Mutating a minibinder against a Paenibacillus DUF1795 protein

The starting design was a helical minibinder of 75 residues, resting its first and third helices against a DUF1795 domain-containing protein from Paenibacillus. All structures here were modeled, and the binding outcomes were predicted from them rather than measured.

Target sequence: MRIESINKQASMTFEFVQSEEGPLPAIIFSIAIQDNGYDGENREAWFSLSDVAAFQSALAQLHFLRKGTASLESMSPQECKLTIQSVNRKGDFVMEYLLSKHVYLEHTSATRSVSGAFDMNPSDLERFAKFLSAFVSEESL

Starting design: MSEFEKLKEEYLGLLKALYEYLMSKPGVSPEVAEKYEKVYEEATAEMNSITDDPEELKHVLYSAAKELYKIAREN

Backbone model:
């Protein structure tokens, strides 16, 4: 799935990789950001299925009410965080993103990251919620 | 019992359920079982040491779950 900013200068790609079954089910996505030359990718971002379900529900409510916030964070904190929020009641929404990875160097360590925000179409909230619904519906079986 | 203590018991229960689920699968070698047990015991001890931080408690649970799933995938 691809979400493009209103000005078409940024995009996010959000693709299913695999899921893990069990008492604490998990889902893995590949996430890529392209934002005017500030690009990043996490090919294996781990999320709990319950957090994805809560995010999907919050997206649907955000779209319907045109107010509020929907947030999703990876199981490894600070590796991936998405926040979508309304900025007014006219249906203007902002996607805020962080992709981050810890990097080990010979004598120290560092963080490699890309973060930013872009204006998001209301129709993409609906598309994103629908995309995610396929994964949370399978869990309920 | 406090709301935090209820949350801790819930998360400890989920961790235990996941550990038992993986240990019950056919073909688990002694070496893999030892890896699962080490992750489970360390995460249980760490969660029990947390006194009033729901976010840290969740992070310990999620880190352990991710590690357990990775061991299962690799073996």
């Amino acid at each position: 799935m691809r979400i493009e900013s209103i000005n078409k200068q940024a995009s996010m790609t959000f693709e299913f990789v695999q899921s893990e079954e069990g008492p604490l089910p998990a889902i893995i996505f590949s996430i890529a950001i392209q934002d005017n030359g500030y690009d990043g990718e996490n090919r294996e971002a781990w999320f709990s299925l319950s957090d994805v379900a809560a995010f999907q529900s919050a997206l649907a409510q955000l779209h319907f009410l045109r107010k509020g916030t929907a947030s999703l964070e990876s199981m490894s904190p600070q590796e991936c965080k998405l926040t979508i929020q309304s900025v007014n009641r006219k249906g203007d929404f902002v996607m805020e993103y962080l992709l981050s990875k810890h990097v080990y160097l010979e004598h120290t360590s560092a963080t490699r990251s890309v973060s930013g925000a872009f204006d998001m179409n209301p129709s993409d909230l609906e598309r994103f919620a629908k995309f995610l619904s396929a994964f949370v519906s399978e869990e309920s079986l | 019992m406090s709301e935090f203590e209820k949350l801790k018991e819930e998360y400890l229960g989920l961790l235990k359920a996941l550990y038992e689920y993986l240990m019950s699968k056919p073909g688990v070698s002694p070496e893999v079982a030892e890896k699962y047990e080490k992750v489970y015991e360390e995460a249980t001890a760490e969660m029990n040491s947390i006194t009033d931080d729901p976010e840290e408690l969740k992070h310990v649970l999620y880190s352990a779950a991710k590690e357990l799933y990775k061991i299962a995938r690799e073996n």

On the binder's first helix, A17 and Y21 lay against a target loop around P23. The third helix made most of the contacts. Its K58 and Y62 met target D51, while K66, Y69 and K70 gathered around target W46, and R73 paired with target E44. Each round mutated the working design, meaning the best one so far.

Round 1 combined L to F at position 18 with Y to L at position 21, and predicted binding was greatly reduced. On the first helix, F18 pressed closer to target P23, but L21 lacked the tyrosine's contacts with target E21 and G22, and binder A17 lost P23. The pair probably fitted the loop less well.

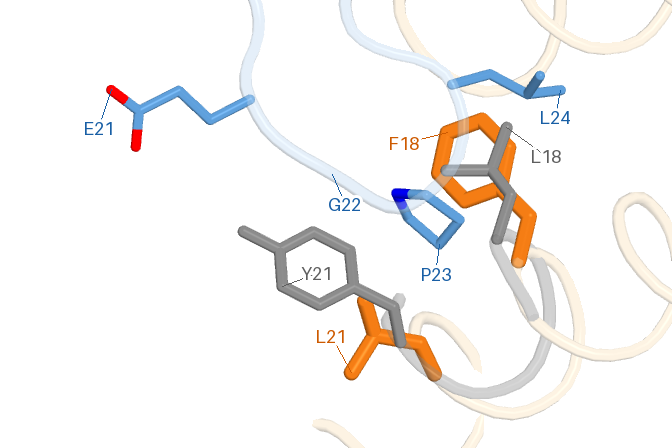
Y to L at position 21 and L to F at position 18, with old side chains gray, new ones orange and target E21 through L24 blue. These views use one predicted model apiece and draw its polar contacts as dashes; the discussion ignores those that don't recur across predictions.

Round 2 paired Y to I at position 62 with R to E at position 73, and computed binding went down sharply. Y62 had hydrogen-bonded to target S48 and D51, and R73 had formed a salt bridge with target E44. The variant could not be placed reliably, leaving its new contacts unknown.

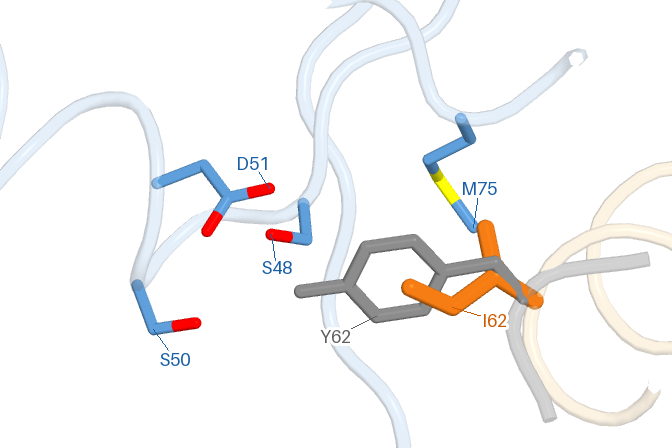
Y to I at position 62, beside target S48, D51 and M75.

In round 3, K to R at position 35 plus Y to N at position 62 was predicted to be tolerated. Position 35, on the second helix, had no stable target contact either way. N62 kept only target M75, while binder L14 and L18 settled against target L24, perhaps compensating. Neither mutation was kept.

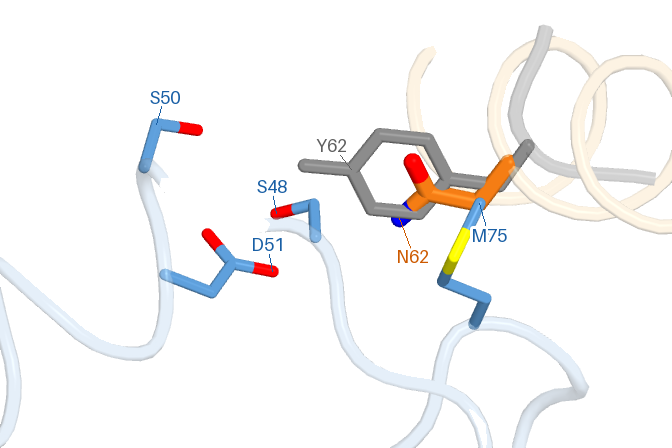
Y to N at position 62, near target S48, D51 and M75.

Round 4, Y to N at position 69, gave a far poorer predicted binder. The tyrosine had touched target E20, L24, A26 and W46 and hydrogen-bonded to the backbone of E21 and L24. No dependable pose emerged for the variant, but asparagine may have been too short to span that site.

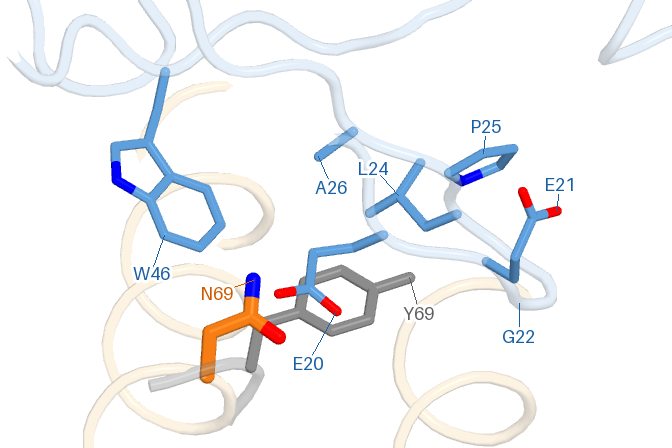
Y to N at position 69, overlaid on the earlier design's pose, with target E20, E21, L24 and W46.

Round 5 changed L to M at position 18 and left predicted binding essentially unchanged. Leucine had grazed target P23, and the similarly hydrophobic methionine only brushed P23 and L24. The starting sequence remained the working design.

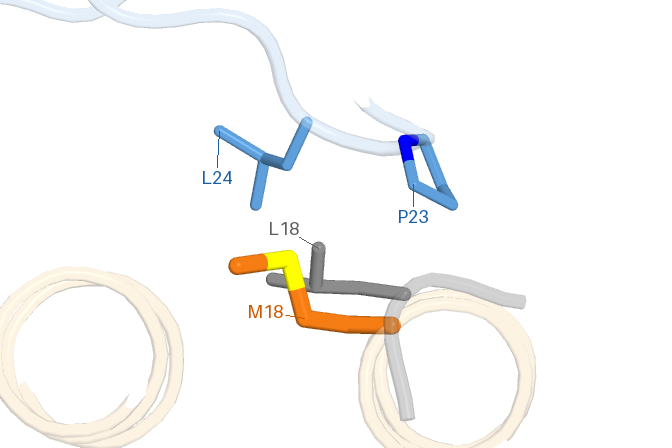
L to M at position 18, by target P23 and L24.

In round 6, K to L at position 70 was predicted to be advantageous. Both side chains rested on target W46, so no new partner explained the gain. Leucine plausibly offered the tryptophan ring a better nonpolar surface, without a charge that needed to stay in water. L70 joined the working design.

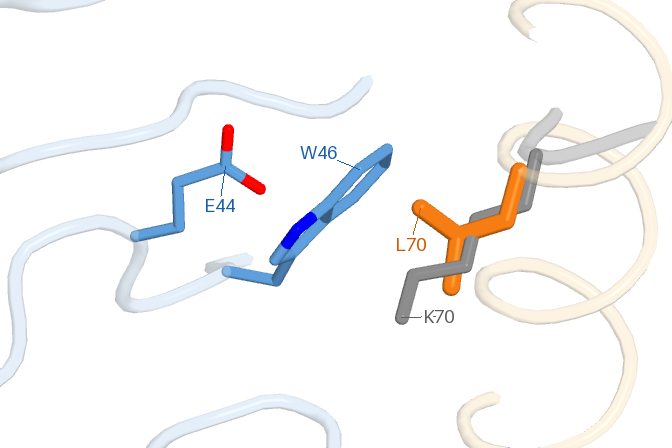
K to L at position 70, with target E44 and W46.

Round 7 brought Y to Q at position 69 and L to M at position 70, and the predicted effect was negative. Both new residues still touched target W46. Q69 kept the backbone hydrogen bond to target L24 but lost the one to E21, along with the A26 contact. That looser hold may have mattered, though the methionine could also have contributed.

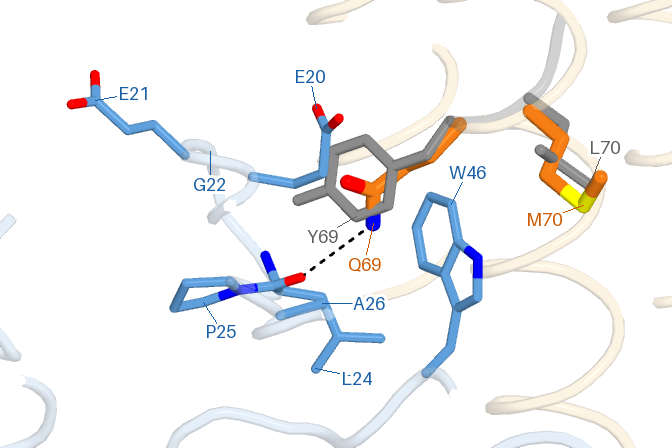
Y to Q at position 69 and L to M at position 70, among target E20, E21, L24, A26 and W46.

Round 8 tested Y to N at position 62 alone, and computed binding held about level. Asparagine retained target M75 but gave up L24 and the hydrogen bonds to S48 and D51, suggesting those bonds were dispensable. Binder L18 and Y69 picked up contact with target L24. The working design kept its tyrosine.

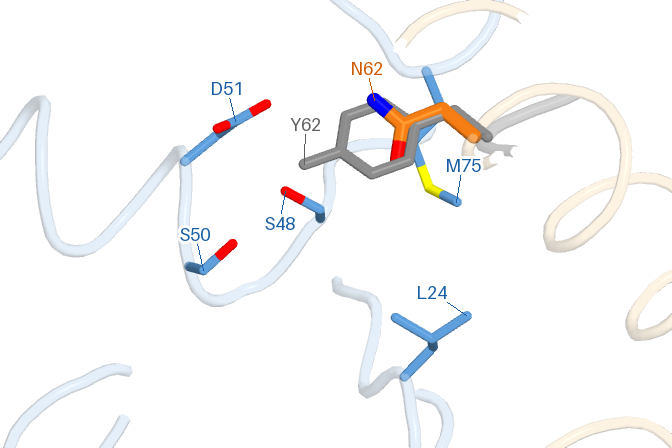
Y to N at position 62, with target L24, S48, D51 and M75.

The predicted effect of round 9, A to S at position 72, was neutral. Although on the third helix, neither small side chain consistently reached the target, and alanine stayed.

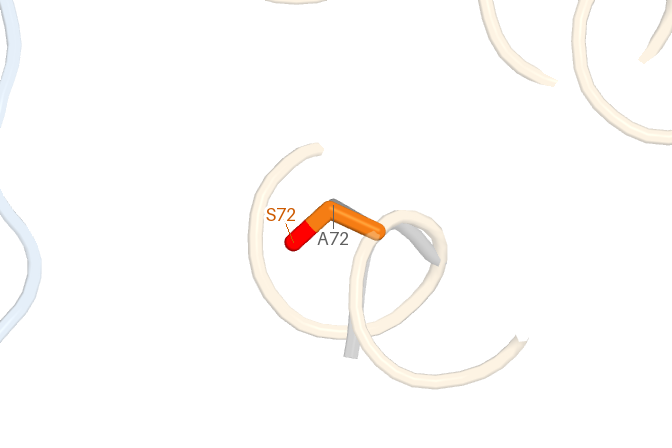
A to S at position 72, with no target residue near enough to draw.

Round 10 tried K to R at position 35 by itself, which was predicted to be tolerated. It exchanged one positive side chain for another outside the interface and was not carried forward.

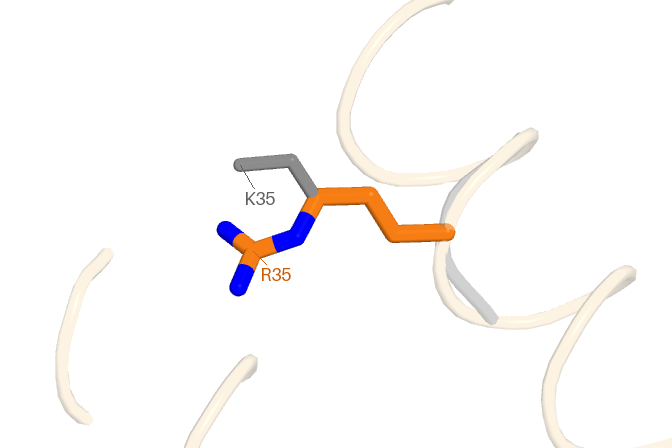
K to R at position 35, too far from the target for any of its residues to appear.

With R to H at position 73 in round 11, predicted binding was reduced. Histidine hydrogen-bonded to target Q18 and E20 and touched W46, but the salt bridge to E44 disappeared. Binder Y21 and Y69 also lost their hold on target E21. The new contacts apparently did not repay those losses.

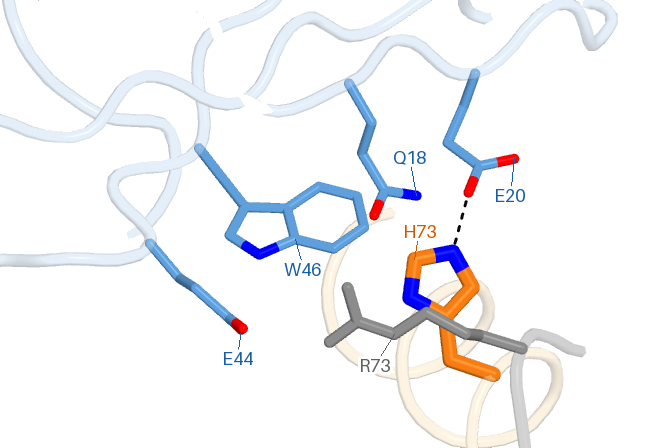
R to H at position 73, near target Q18, E20, E44 and W46.

Round 12, L to F at position 14 with A to D at position 17, was predicted to be damaging. L14 had skimmed target P23 and L24, whereas F14 found no lasting contact. D17 still lay on P23, possibly at the cost of placing a charge against a nonpolar ring. The two effects could not be separated.

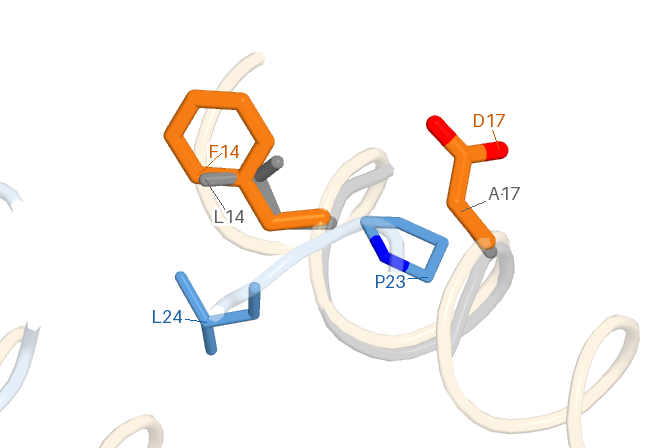
A to D at position 17 and L to F at position 14, beside target P23 and L24.

Round 13 joined L to M at position 14 with R to S at position 73, and computed binding went down. M14 sat more firmly on target L24, but the short serine lost the salt bridge to target E44, and binder Y69 lost its backbone bond to target E21. Both losses echoed round 11, hinting at the arginine's value.

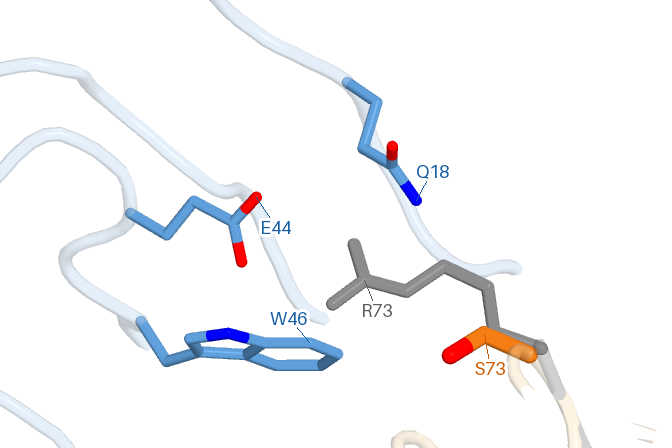
R to S at position 73, with target Q18, E44 and W46.

In round 14, Y to I at position 62 alone had a strongly negative predicted effect. Isoleucine kept only target M75, just as the tolerated asparagine had, so the contacts did not explain the difference. Its branching close to the backbone may have fitted this spot poorly.

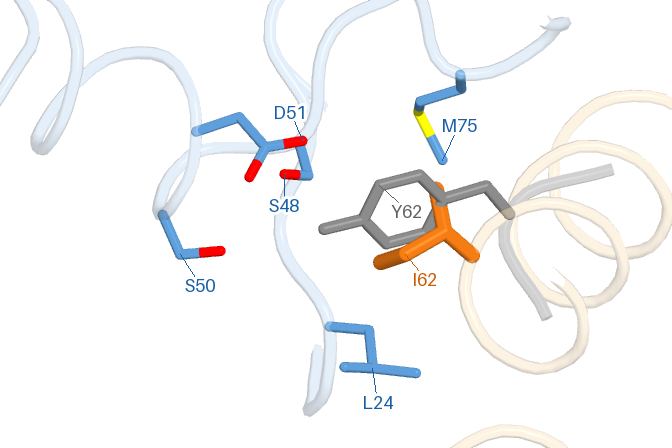
Y to I at position 62, among target L24, S48, D51 and M75.

Round 15 introduced A to N at position 17 and Y to M at position 62, with predicted binding about unchanged. N17 eased away from target P23. The flexible M62 lost the tyrosine's hydrogen bonds but still lay against target L24, S48 and M75, which may have sufficed. Neither mutation was adopted.

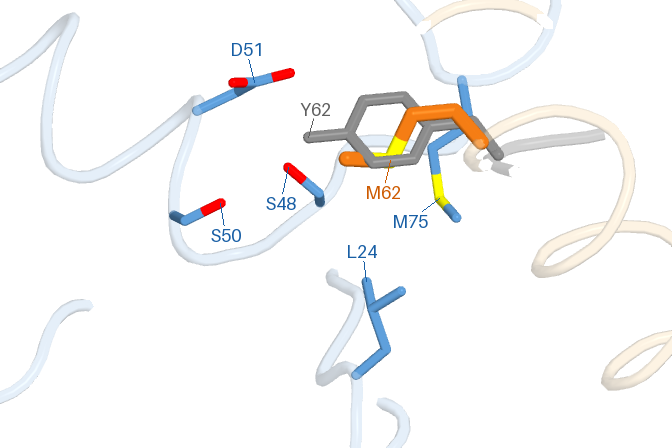
Y to M at position 62, near target L24, S48, D51 and M75.

Round 16, Y to E at position 21 plus K to I at position 66, produced a poorer predicted binder. The new glutamate made only glancing contact with the target loop. I66 touched target W46 and M75 but could not replace lysine's hydrogen bond to S76 or salt bridge with E79. Binder K58 and Y62 also let go of target D51. Either mutation could have been responsible.

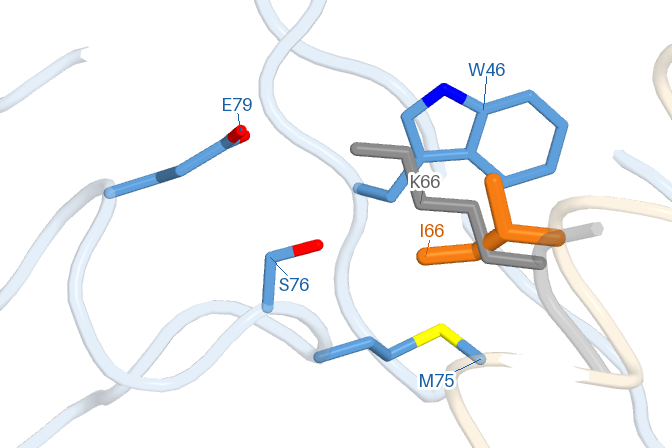
K to I at position 66, with target W46, M75, S76 and E79.

In round 17, Y to R at position 62 with R to E at position 73 was predicted to be severely damaging. R62 formed salt bridges with target D51 and E73. The binder's new glutamate, however, lost target E44 and, despite a hydrogen bond to Q18, sat near the negatively charged E20. Repulsion was a plausible cause, though neither mutation was tested alone.

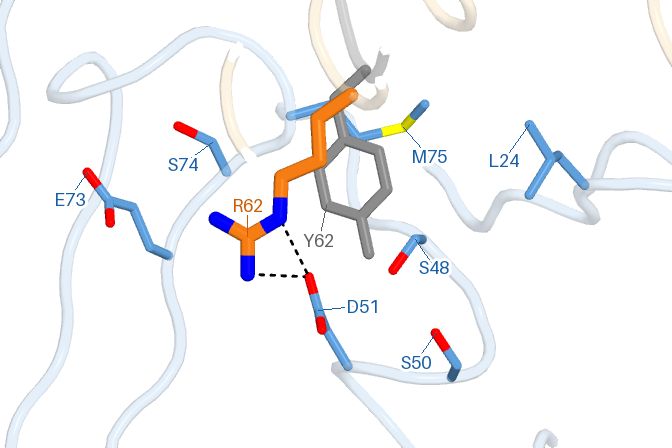
Y to R at position 62, beside target D51, E73 and M75.

Round 18 combined L to Q at position 14 with Y to R at position 69, and predicted binding was improved. Q14 and binder L18 settled onto target L24. R69 lost target A26 but preserved the tyrosine's other contacts, adding a salt bridge with target E20 and a backbone hydrogen bond to P23. A long, positive hydrogen-bond donor seemed well suited to this acidic site, although the gain belonged to the pair. Both mutations were kept.

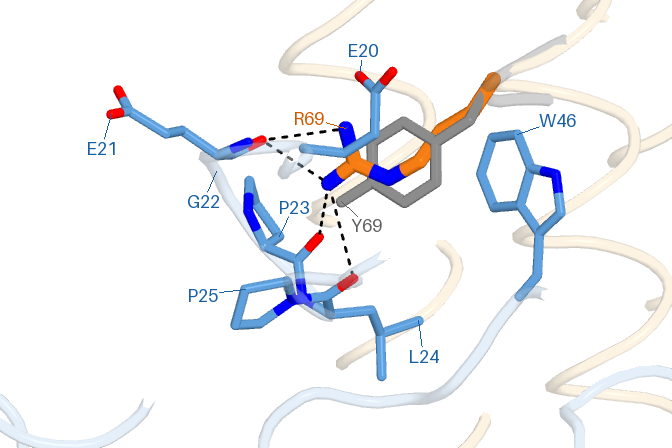
Y to R at position 69, among target E20, E21, P23, L24 and W46.

The best design overall carried Q14, R69 and L70, and was a far better predicted binder than the start.

Final design: MSEFEKLKEEYLGQLKALYEYLMSKPGVSPEVAEKYEKVYEEATAEMNSITDDPEELKHVLYSAAKELRLIAREN

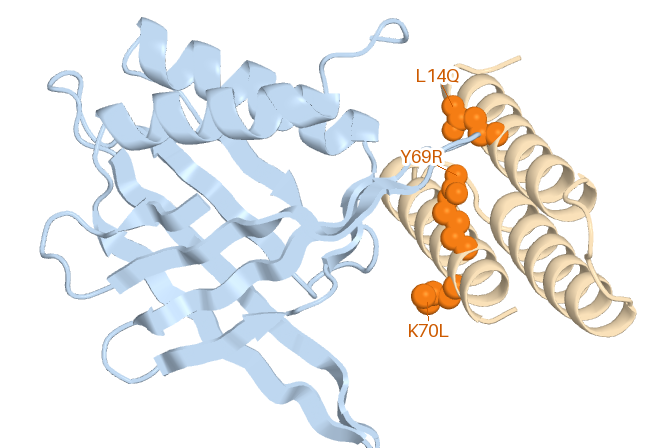
The final complex, with the target pale blue, the binder pale orange and the mutated side chains as orange spheres.

For this target, the predictions favored a third helix that combined nonpolar contact on W46 with positive charges facing the surrounding acids. That meant leucine at binder position 70, with K58, K66, R69 and R73 meeting target D51, E79, E20 and E44, respectively. Position 69 appeared to need a long side chain able to hydrogen-bond to the loop backbone. Position 62 accepted tyrosine, asparagine or, in a paired change, methionine. On the first helix, the favored design covered the target's P23 and L24 loop with Q14, A17, L18 and Y21.

The predictions argued most directly against isoleucine at binder position 62, asparagine at 69 and histidine at 73. Paired mutations also cautioned against acidic residues at 17, 21 or 73, and against giving up the binder's Y21, K66 or R73.